# Fitting a helical minibinder to a Marvinvirus terminase small subunit

How can a small protein cover a greasy surface that is bordered by charges? That was the problem posed by this site on the terminase small subunit from Marvinvirus, where helices displayed leucines and valines among arginines and glutamates. Burying hydrocarbon is generally favorable, but taking water away from a charged group is costly unless a partner replaces it.

The target sequence: MTDGVVPGGGALPAHFPAPPQQVPPRADWDANRVTLLLLELSRQLQQLNDQLDQFETDAVEKAEELNQAWLKAFINAEGPQYLRKAIADRDTHEQRLAAELAKVMVRGQKRKIEVLRERIGVGRTVASSLRAELELERAR

The starting design, a minibinder of 72 residues: SSIAELLAEFRDELAEALKRAPDEKARRIYEKAMMLLDVMEAIAADLGLDDEEVREALRRAKERIREVYEAR

Backbone model:
């Protein structure tokens, strides 16, 4: 792949900037601004993904804390095995609730990210259609 | 913020395009612009980026575009 440089991967060929309607007048500026707005909003998605990673880490930690608390309660309980399980379940209810709430936080953040991706996609589609209208008006 | 500034510049360019466009094209531009501003408002809220400056910029953009379109 001696020509592994993708066309447009470095300095653009002279044919790229030819037509005057591609010069950035105010109309092209509007289209670029909407694109820049959508890109900035999309960049903020990484912050939501970072927060999701925190929620997933917390959920793992709460699940491990529950496991350890349950084992301790089971080992310390006396009686037949079925009763010891019931005692351990009862005595670790708070840890189980915390683990379940942490899972809810993960699912909620995933849904928020999915809705946001969908909205950005709709925004991109509308922006493209609007740009087409503005380009035709400018060329008129 | 840079978002609010970009919204104000977008508002002004849309207003000028609405003044120039023929009736049917102006209608299409207006409808799409209002839809896009609504989507941007929702995205900003979802991201927690809708501080007072951004909310005001969105409000002024929709208000200005409506005023220009209705004055046709």
């Amino acid at each position: 792949m001696t020509d592994g440089v993708v066309p447009g991967g470095g300095a653009l060929p002279a044919h790229f900037p030819a037509p005057p309607q591609q010069v950035p007048p105010r109309a092209d500026w509007d289209a670029n601004r909407v694109t820049l707005l959508l890109l900035e909003l999309s960049r903020q998605l990484q912050q939501l993904n970072d927060q999701l990673d925190q929620f997933e880490t917390d959920a793992v930690e709460k699940a491990e804390e529950l496991n350890q608390a349950w084992l301790k309660a089971f080992i310390n309980a006396e009686g037949p095995q079925y009763l010891r399980k019931a005692i351990a379940d009862r005595d670790t209810h708070e840890q189980r609730l915390a683990a379940e709430l942490a899972k809810v936080m993960v699912r909620g953040q995933k849904r928020k990210i999915e809705v946001l991706r969908e909205r950005i996609g709709v925004g991109r589609t509308v922006a493209s259609s609007l740009r087409a209208e503005l380009e035709l008006e400018r060329a008129r | 913020s840079s978002i609010a500034e970009l919204l104000a510049e977008f508002r002004d360019e849309l207003a000028e395009a609405l003044k120039r466009a023929p009736d049917e094209k102006a209608r299409r531009i207006y409808e799409k612009a209002m839809m896009l501003l609504d989507v941007m408002e929702a995205i900003a809220a979802d991201l927690g980026l809708d501080d007072e400056e951004v909310r005001e910029a969105l409000r002024r953009a929709k208000e200005r575009i409506r005023e220009v379109y209705e004055a046709r």

Every structure and every verdict on binding here came from computation, with no experiment behind it.

At the start, the binder's first helix lay against the target near Val34 and Leu37, while its second ran along the target from Leu116 to Glu137. Each mutant was made from, and compared with, the best design up to that point, which I will call the working design. All mutations were in the binder.

## Leucine 47 to alanine

Changing leucine 47 to alanine left the ranking about the same, so leucine stayed. From the end of the second helix, it had reached the target's Leu41, Gln44, Leu48 and Leu116, whereas alanine kept only Leu116. A well-connected side chain can evidently matter less than its contacts suggest.

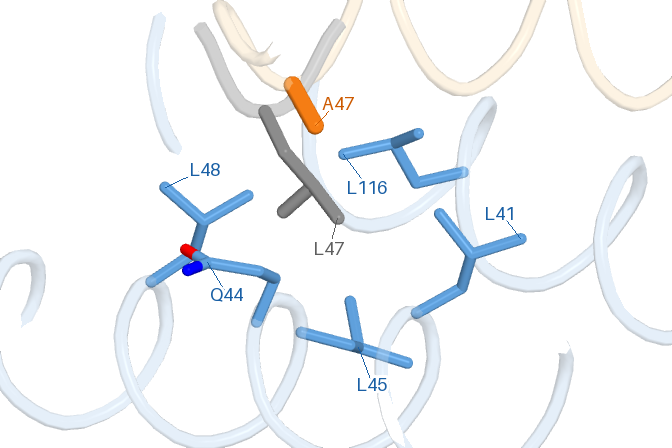
Leucine 47 to alanine near target Leu41, Gln44, Leu48 and Leu116, with the old side chain gray, the new one orange and target residues blue. Dashes in these pictures mark polar contacts in a single prediction; the text counts only contacts that most of the models share.

## Arginine 28 to serine

The predicted effect of arginine 28 to serine was neutral, and the mutation was not kept. This second-helix arginine had formed a salt bridge with the target's Glu133. Serine offered the same glutamate a hydrogen bond, which may have made up for the loss.

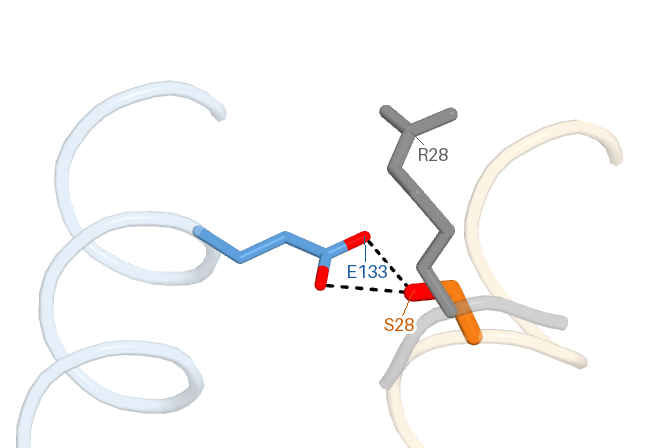
Arginine 28 to serine beside target Glu133.

## Leucine 36 to arginine, valine 39 to phenylalanine, leucine 49 to tyrosine

A mutant combining leucine 36 to arginine, valine 39 to phenylalanine and leucine 49 to tyrosine ranked far lower and was dropped. In the second helix, Leu36 had nestled among the target's Val34, Gly123, Val126 and Ala127, and Val39 had grazed Arg119, Val122 and Gly123. Leu49, in the following loop, had met target Gln44.

The mutant could not be placed reliably on the target. A buried charge or a crowded ring might explain that, but no mutation could be blamed individually.

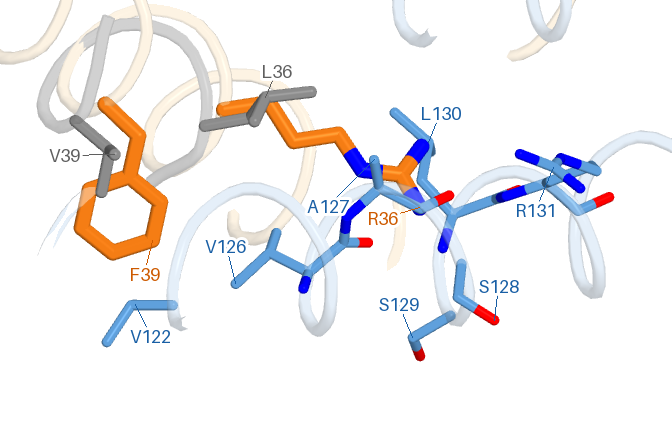
Leucine 36 to arginine and valine 39 to phenylalanine, laid onto the earlier pose near target Val122, Val126, Ala127 and Leu130.

## Methionine 40 to leucine

With methionine 40 to leucine, the binder ranked higher and became the working design. Methionine, in the second helix, had rested on the target's Leu37. Leucine kept that contact and added Leu38, while elsewhere binder Leu14 reached target Leu134. Leucine is branched and has less flexibility to lose on burial, so it plausibly fitted this hydrophobic patch at lower cost.

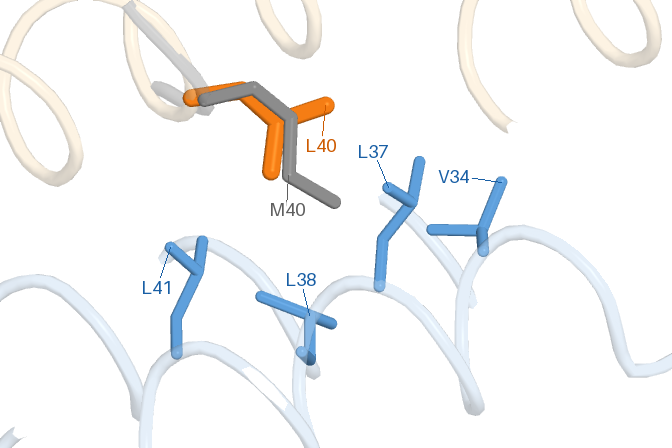
Methionine 40 to leucine among target Val34, Leu37, Leu38 and Leu41.

## Isoleucine 3 to arginine

Mutating isoleucine 3 to arginine had a strongly negative predicted effect, and isoleucine was retained. Near the beginning of the first helix, it had leaned on the target's Leu37. No trustworthy bound arrangement emerged for the mutant, so I can only infer that a long, charged side chain was a poor partner for that leucine.

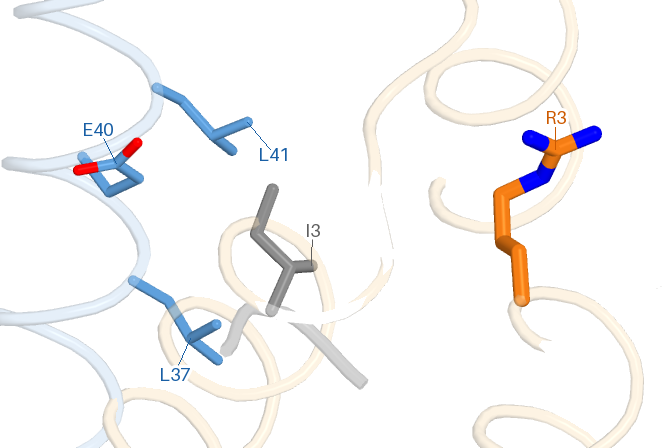
Isoleucine 3 to arginine, superimposed on the earlier pose beside target Leu37, Glu40 and Leu41.

## Lysine 25 to tyrosine

The lysine 25 to tyrosine mutant ranked level with the working design and was set aside. Early in the second helix, lysine had only brushed the target's Glu133. Tyrosine lay against target Glu137, while binder Leu40 lost touch with target Leu38. Gains and losses may have cancelled.

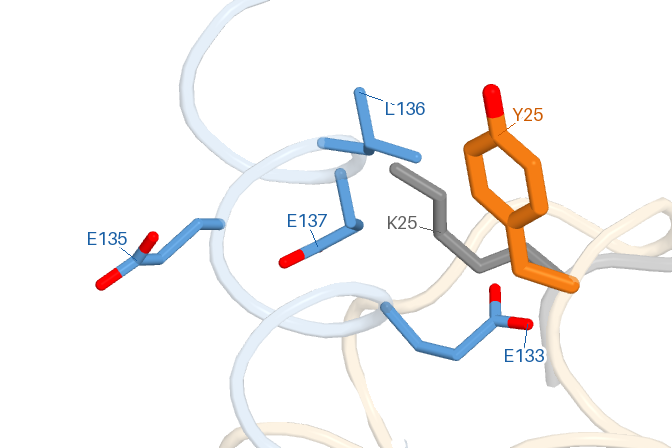
Lysine 25 to tyrosine near target Glu133, Leu136 and Glu137.

## Arginine 20 to alanine

Trimming arginine 20 to alanine made no appreciable difference to the ranking, and arginine stayed. This first-helix residue had no consistent partner on the target, and alanine merely skimmed the target's Glu137. There seemed to be little to lose.

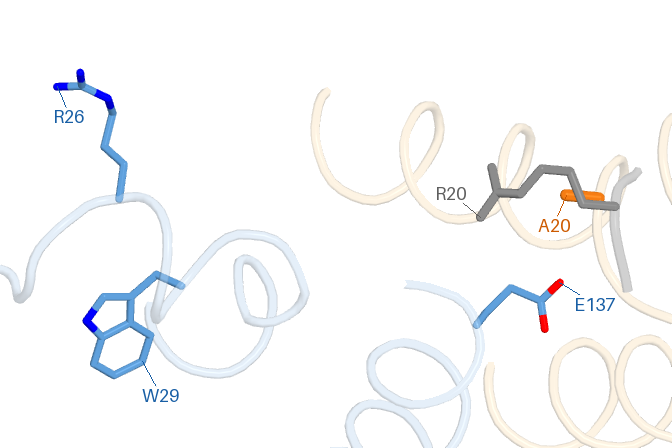
Arginine 20 to alanine with target Arg26, Trp29 and Glu137.

## Alanine 42 to tyrosine

The mutant carrying alanine 42 to tyrosine was predicted to bind far worse and was discarded. Alanine's methyl group, on the second helix, had sat against the target's Arg119. The mutant's position on the target was uncertain, but a reasonable inference is that the helices approached too closely here to admit an aromatic ring.

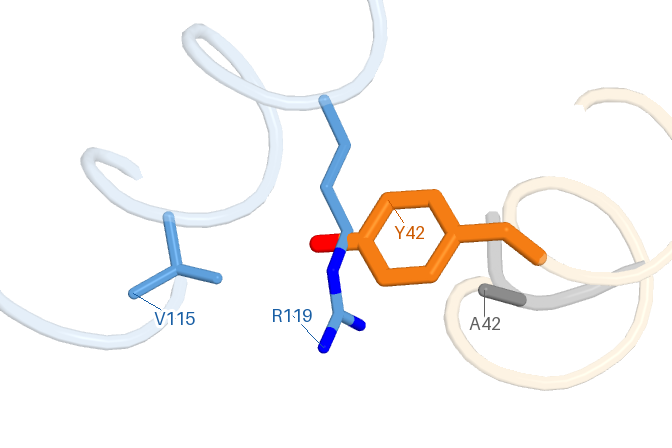
Alanine 42 to tyrosine, laid onto the earlier pose next to target Val115 and Arg119.

## Arginine 20 to lysine, leucine 36 to valine, leucine 47 to lysine

Together, arginine 20 to lysine, leucine 36 to valine and leucine 47 to lysine ranked far lower, and the combination was dropped. Binder Arg20 had lacked a steady partner, but Leu36 had touched the target's Val34, Gly123 and Ala127, and Leu47 a cluster of target leucines.

With no dependable model of the complex, the cause remained open. Valine is shorter than leucine and less comfortable in a helix. Position 47 had tolerated alanine, but bringing a charge to a greasy patch can cost more than leaving it uncovered.

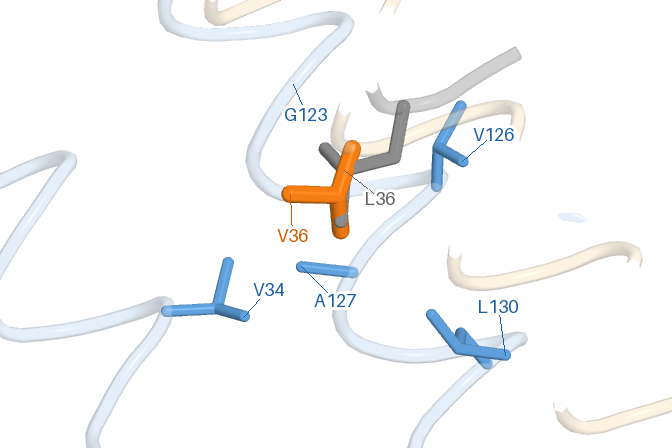
Leucine 36 to valine, superimposed on the earlier pose among target Val34, Gly123, Val126, Ala127 and Leu130.

## Valine 39 to asparagine

For valine 39 to asparagine, the predicted effect was strongly negative, so valine remained. It had made only glancing contact with the target's Arg119, Val122 and Gly123, yet the mutant found no convincing placement. Perhaps asparagine's amide would have been shielded from water without gaining hydrogen bonds. Light contact did not mean freedom to mutate.

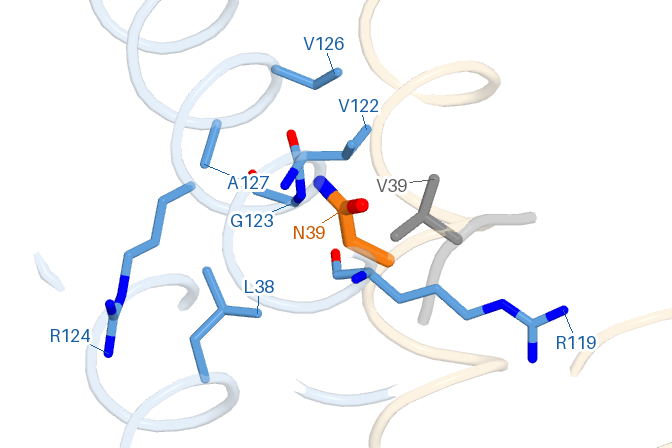
Valine 39 to asparagine, laid onto the earlier pose near target Leu38, Arg119, Val122 and Gly123.

## Leucine 6 to isoleucine

Changing leucine 6 to isoleucine had a positive predicted effect, and it joined Leu40 in the working design. On the first helix, leucine had touched the target's Leu36 and Leu37, whereas isoleucine met Arg33 and Val34. Elsewhere, binder Lys25 gained a salt bridge to target Glu137 and binder Val39 settled against target Arg119, although binder Leu7 left target Leu37. Since these side chains are isomers, moving the branch point may have subtly reseated the binder.

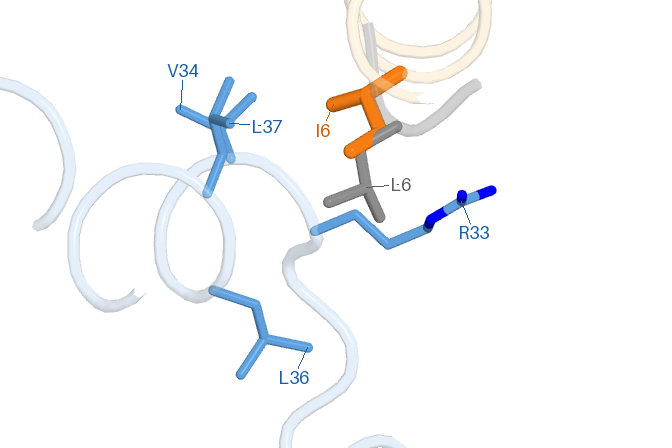
Leucine 6 to isoleucine beside target Arg33, Val34, Leu36 and Leu37.

## Glutamate 5 to aspartate

Shortening glutamate 5 to aspartate left the ranking essentially unchanged, and glutamate was kept. Neither acid engaged the target consistently from this first-helix position. Some contacts shifted elsewhere, but the charge was preserved and its reach apparently mattered little.

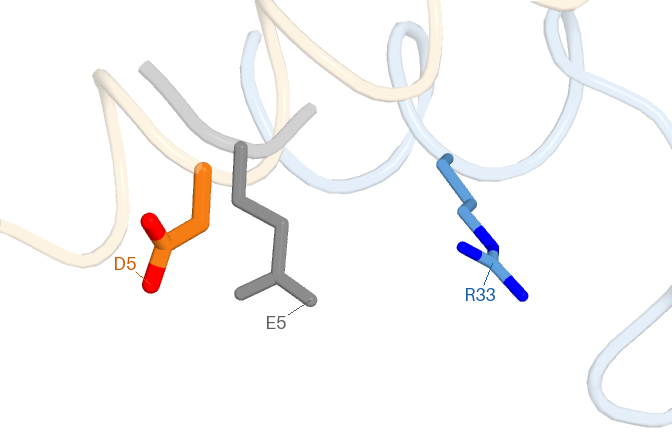
Glutamate 5 to aspartate with target Arg33.

## Lysine 25 to arginine, isoleucine 29 to leucine, alanine 44 to leucine

The mutant with lysine 25 to arginine, isoleucine 29 to leucine and alanine 44 to leucine was predicted to bind better, and all three second-helix mutations entered the working design.

Lysine had paired with the target's Glu137, while arginine's broad charged group bridged both Glu133 and Glu137, despite approaching the target's positive Arg140. Position 29 kept target Glu133 and Leu134 but gave up Leu130. At position 44, where alanine had made no lasting contact, leucine reached target Leu41. The binder's Arg20 and Pro22 also engaged target Arg140. Both charge pairing and extra burial could have helped, but their shares could not be separated.

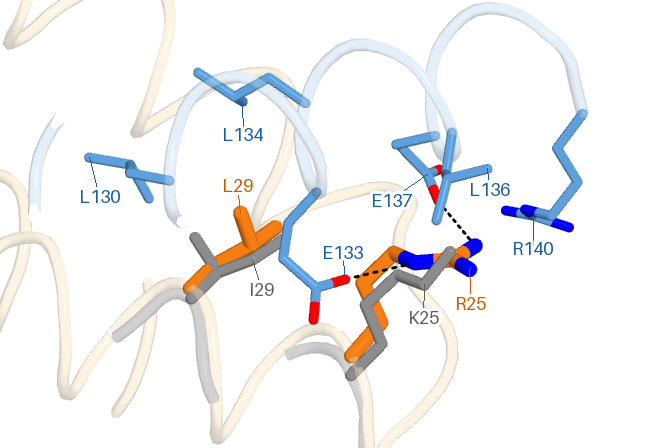
Lysine 25 to arginine and isoleucine 29 to leucine near target Leu130, Glu133, Leu134, Glu137 and Arg140.

## Alanine 33 to phenylalanine

Enlarging alanine 33 to phenylalanine had a neutral predicted effect and was not carried forward. From the second helix, alanine had scarcely reached the target's Leu130. The ring made fuller contact, but binder Leu36 lost target Val34, possibly offsetting the gain.

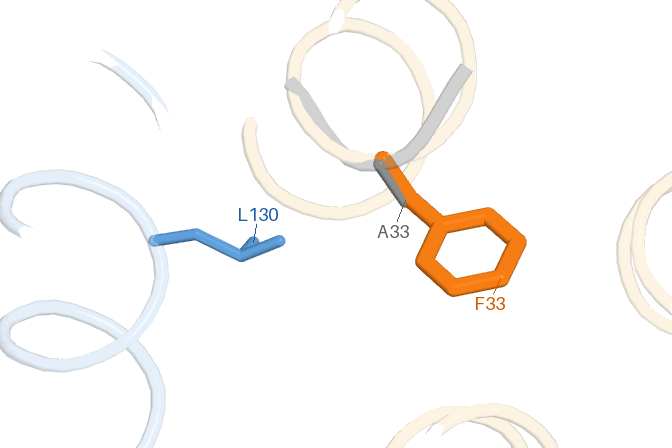
Alanine 33 to phenylalanine beside target Leu130.

## Arginine 25 to asparagine

With arginine 25 to asparagine, the design ranked about the same, so arginine stayed. Salt bridges to the target's Glu133 and Glu137 gave way to a hydrogen bond with Glu137, and the nearby like charge of target Arg140 ceased to be an issue. Those salt bridges therefore appeared dispensable, as pairings exposed to water often are.

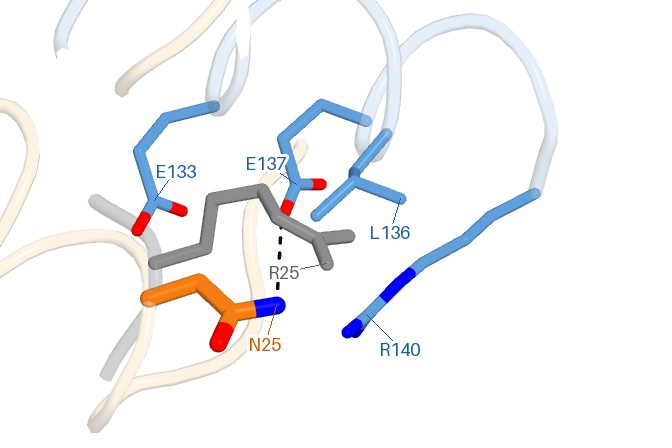
Arginine 25 to asparagine with target Glu133, Leu136, Glu137 and Arg140.

## Leucine 14 to valine

The leucine 14 to valine mutant was predicted to bind about as well as the working design, which stood unchanged. Leucine, on the first helix, had pressed against the target's Leu134, and the shorter valine only just reached it. That contact seemed to contribute little.

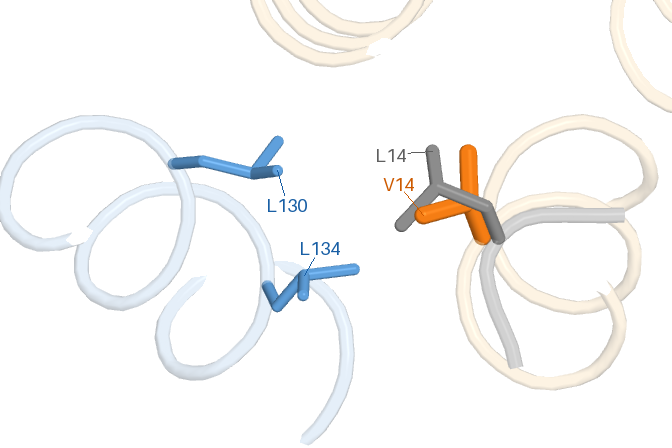
Leucine 14 to valine near target Leu130 and Leu134.

## Arginine 20 to lysine

On its own, arginine 20 to lysine did not shift the ranking appreciably and was not adopted. Both residues made a backbone hydrogen bond with the target's Arg140. This suggested that the earlier triple mutant containing Lys20 had suffered from its changes at position 36, position 47 or both, although the surrounding sequence had since changed.

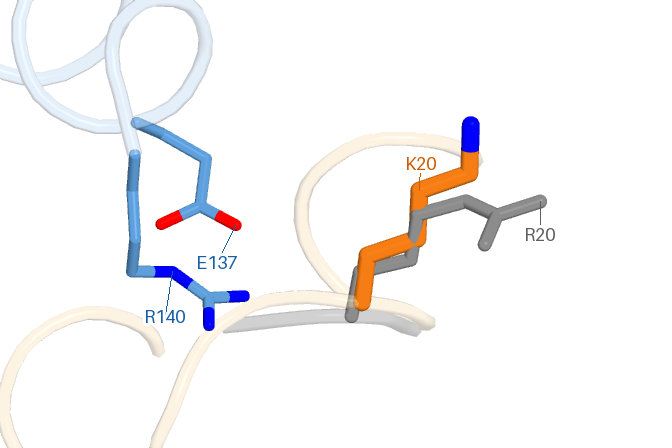
Arginine 20 to lysine beside target Glu137 and Arg140.

## The resulting design and what this target wants

The best design overall carried leucine 6 to isoleucine, lysine 25 to arginine, isoleucine 29 to leucine, methionine 40 to leucine and alanine 44 to leucine. It ranked far higher than the start, and its interface was predicted with confidence.

Its sequence: SSIAEILAEFRDELAEALKRAPDERARRLYEKAMMLLDVLEAILADLGLDDEEVREALRRAKERIREVYEAR

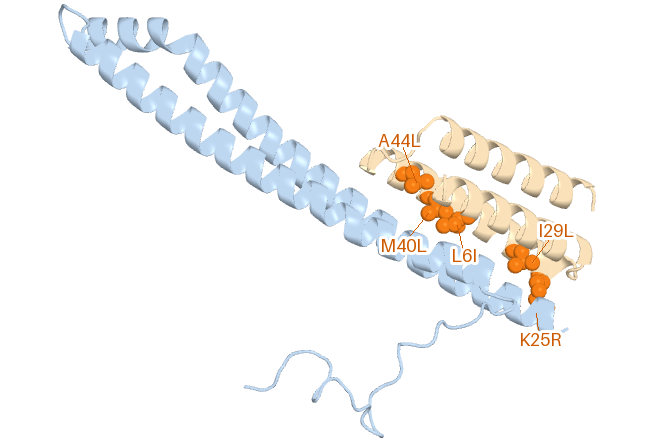
The whole final complex, with the target pale blue, the binder pale orange and side chains that differ from the start as orange spheres.

The predictions favored a closely fitted hydrophobic center. Binder Ile3, Ile6 and Leu40 covered the target's Val34, Leu37 and Leu38, while binder Leu36, Val39 and a small Ala42 lined the target helix from Arg119 to Ala127. Binder Phe10, Ile43 and Leu44 extended this nonpolar face, though none was tested alone.

Around that center, the favored design paired binder Glu9 and Asp46 with target Arg33 and Arg119, and binder Arg25, Arg28 and Lys32 with the acidic patch at target Glu133 and Glu137. A neutral hydrogen-bonding residue served about equally well at position 25 or 28.

The predictions argued against arginine at binder position 3, a polar amide at 39 and a bulky ring at 42, and, less certainly, against replacing Leu36 or placing a charge at 47. They favored aliphatic side chains of suitable shape in the middle of the site, with polar groups kept to its rim.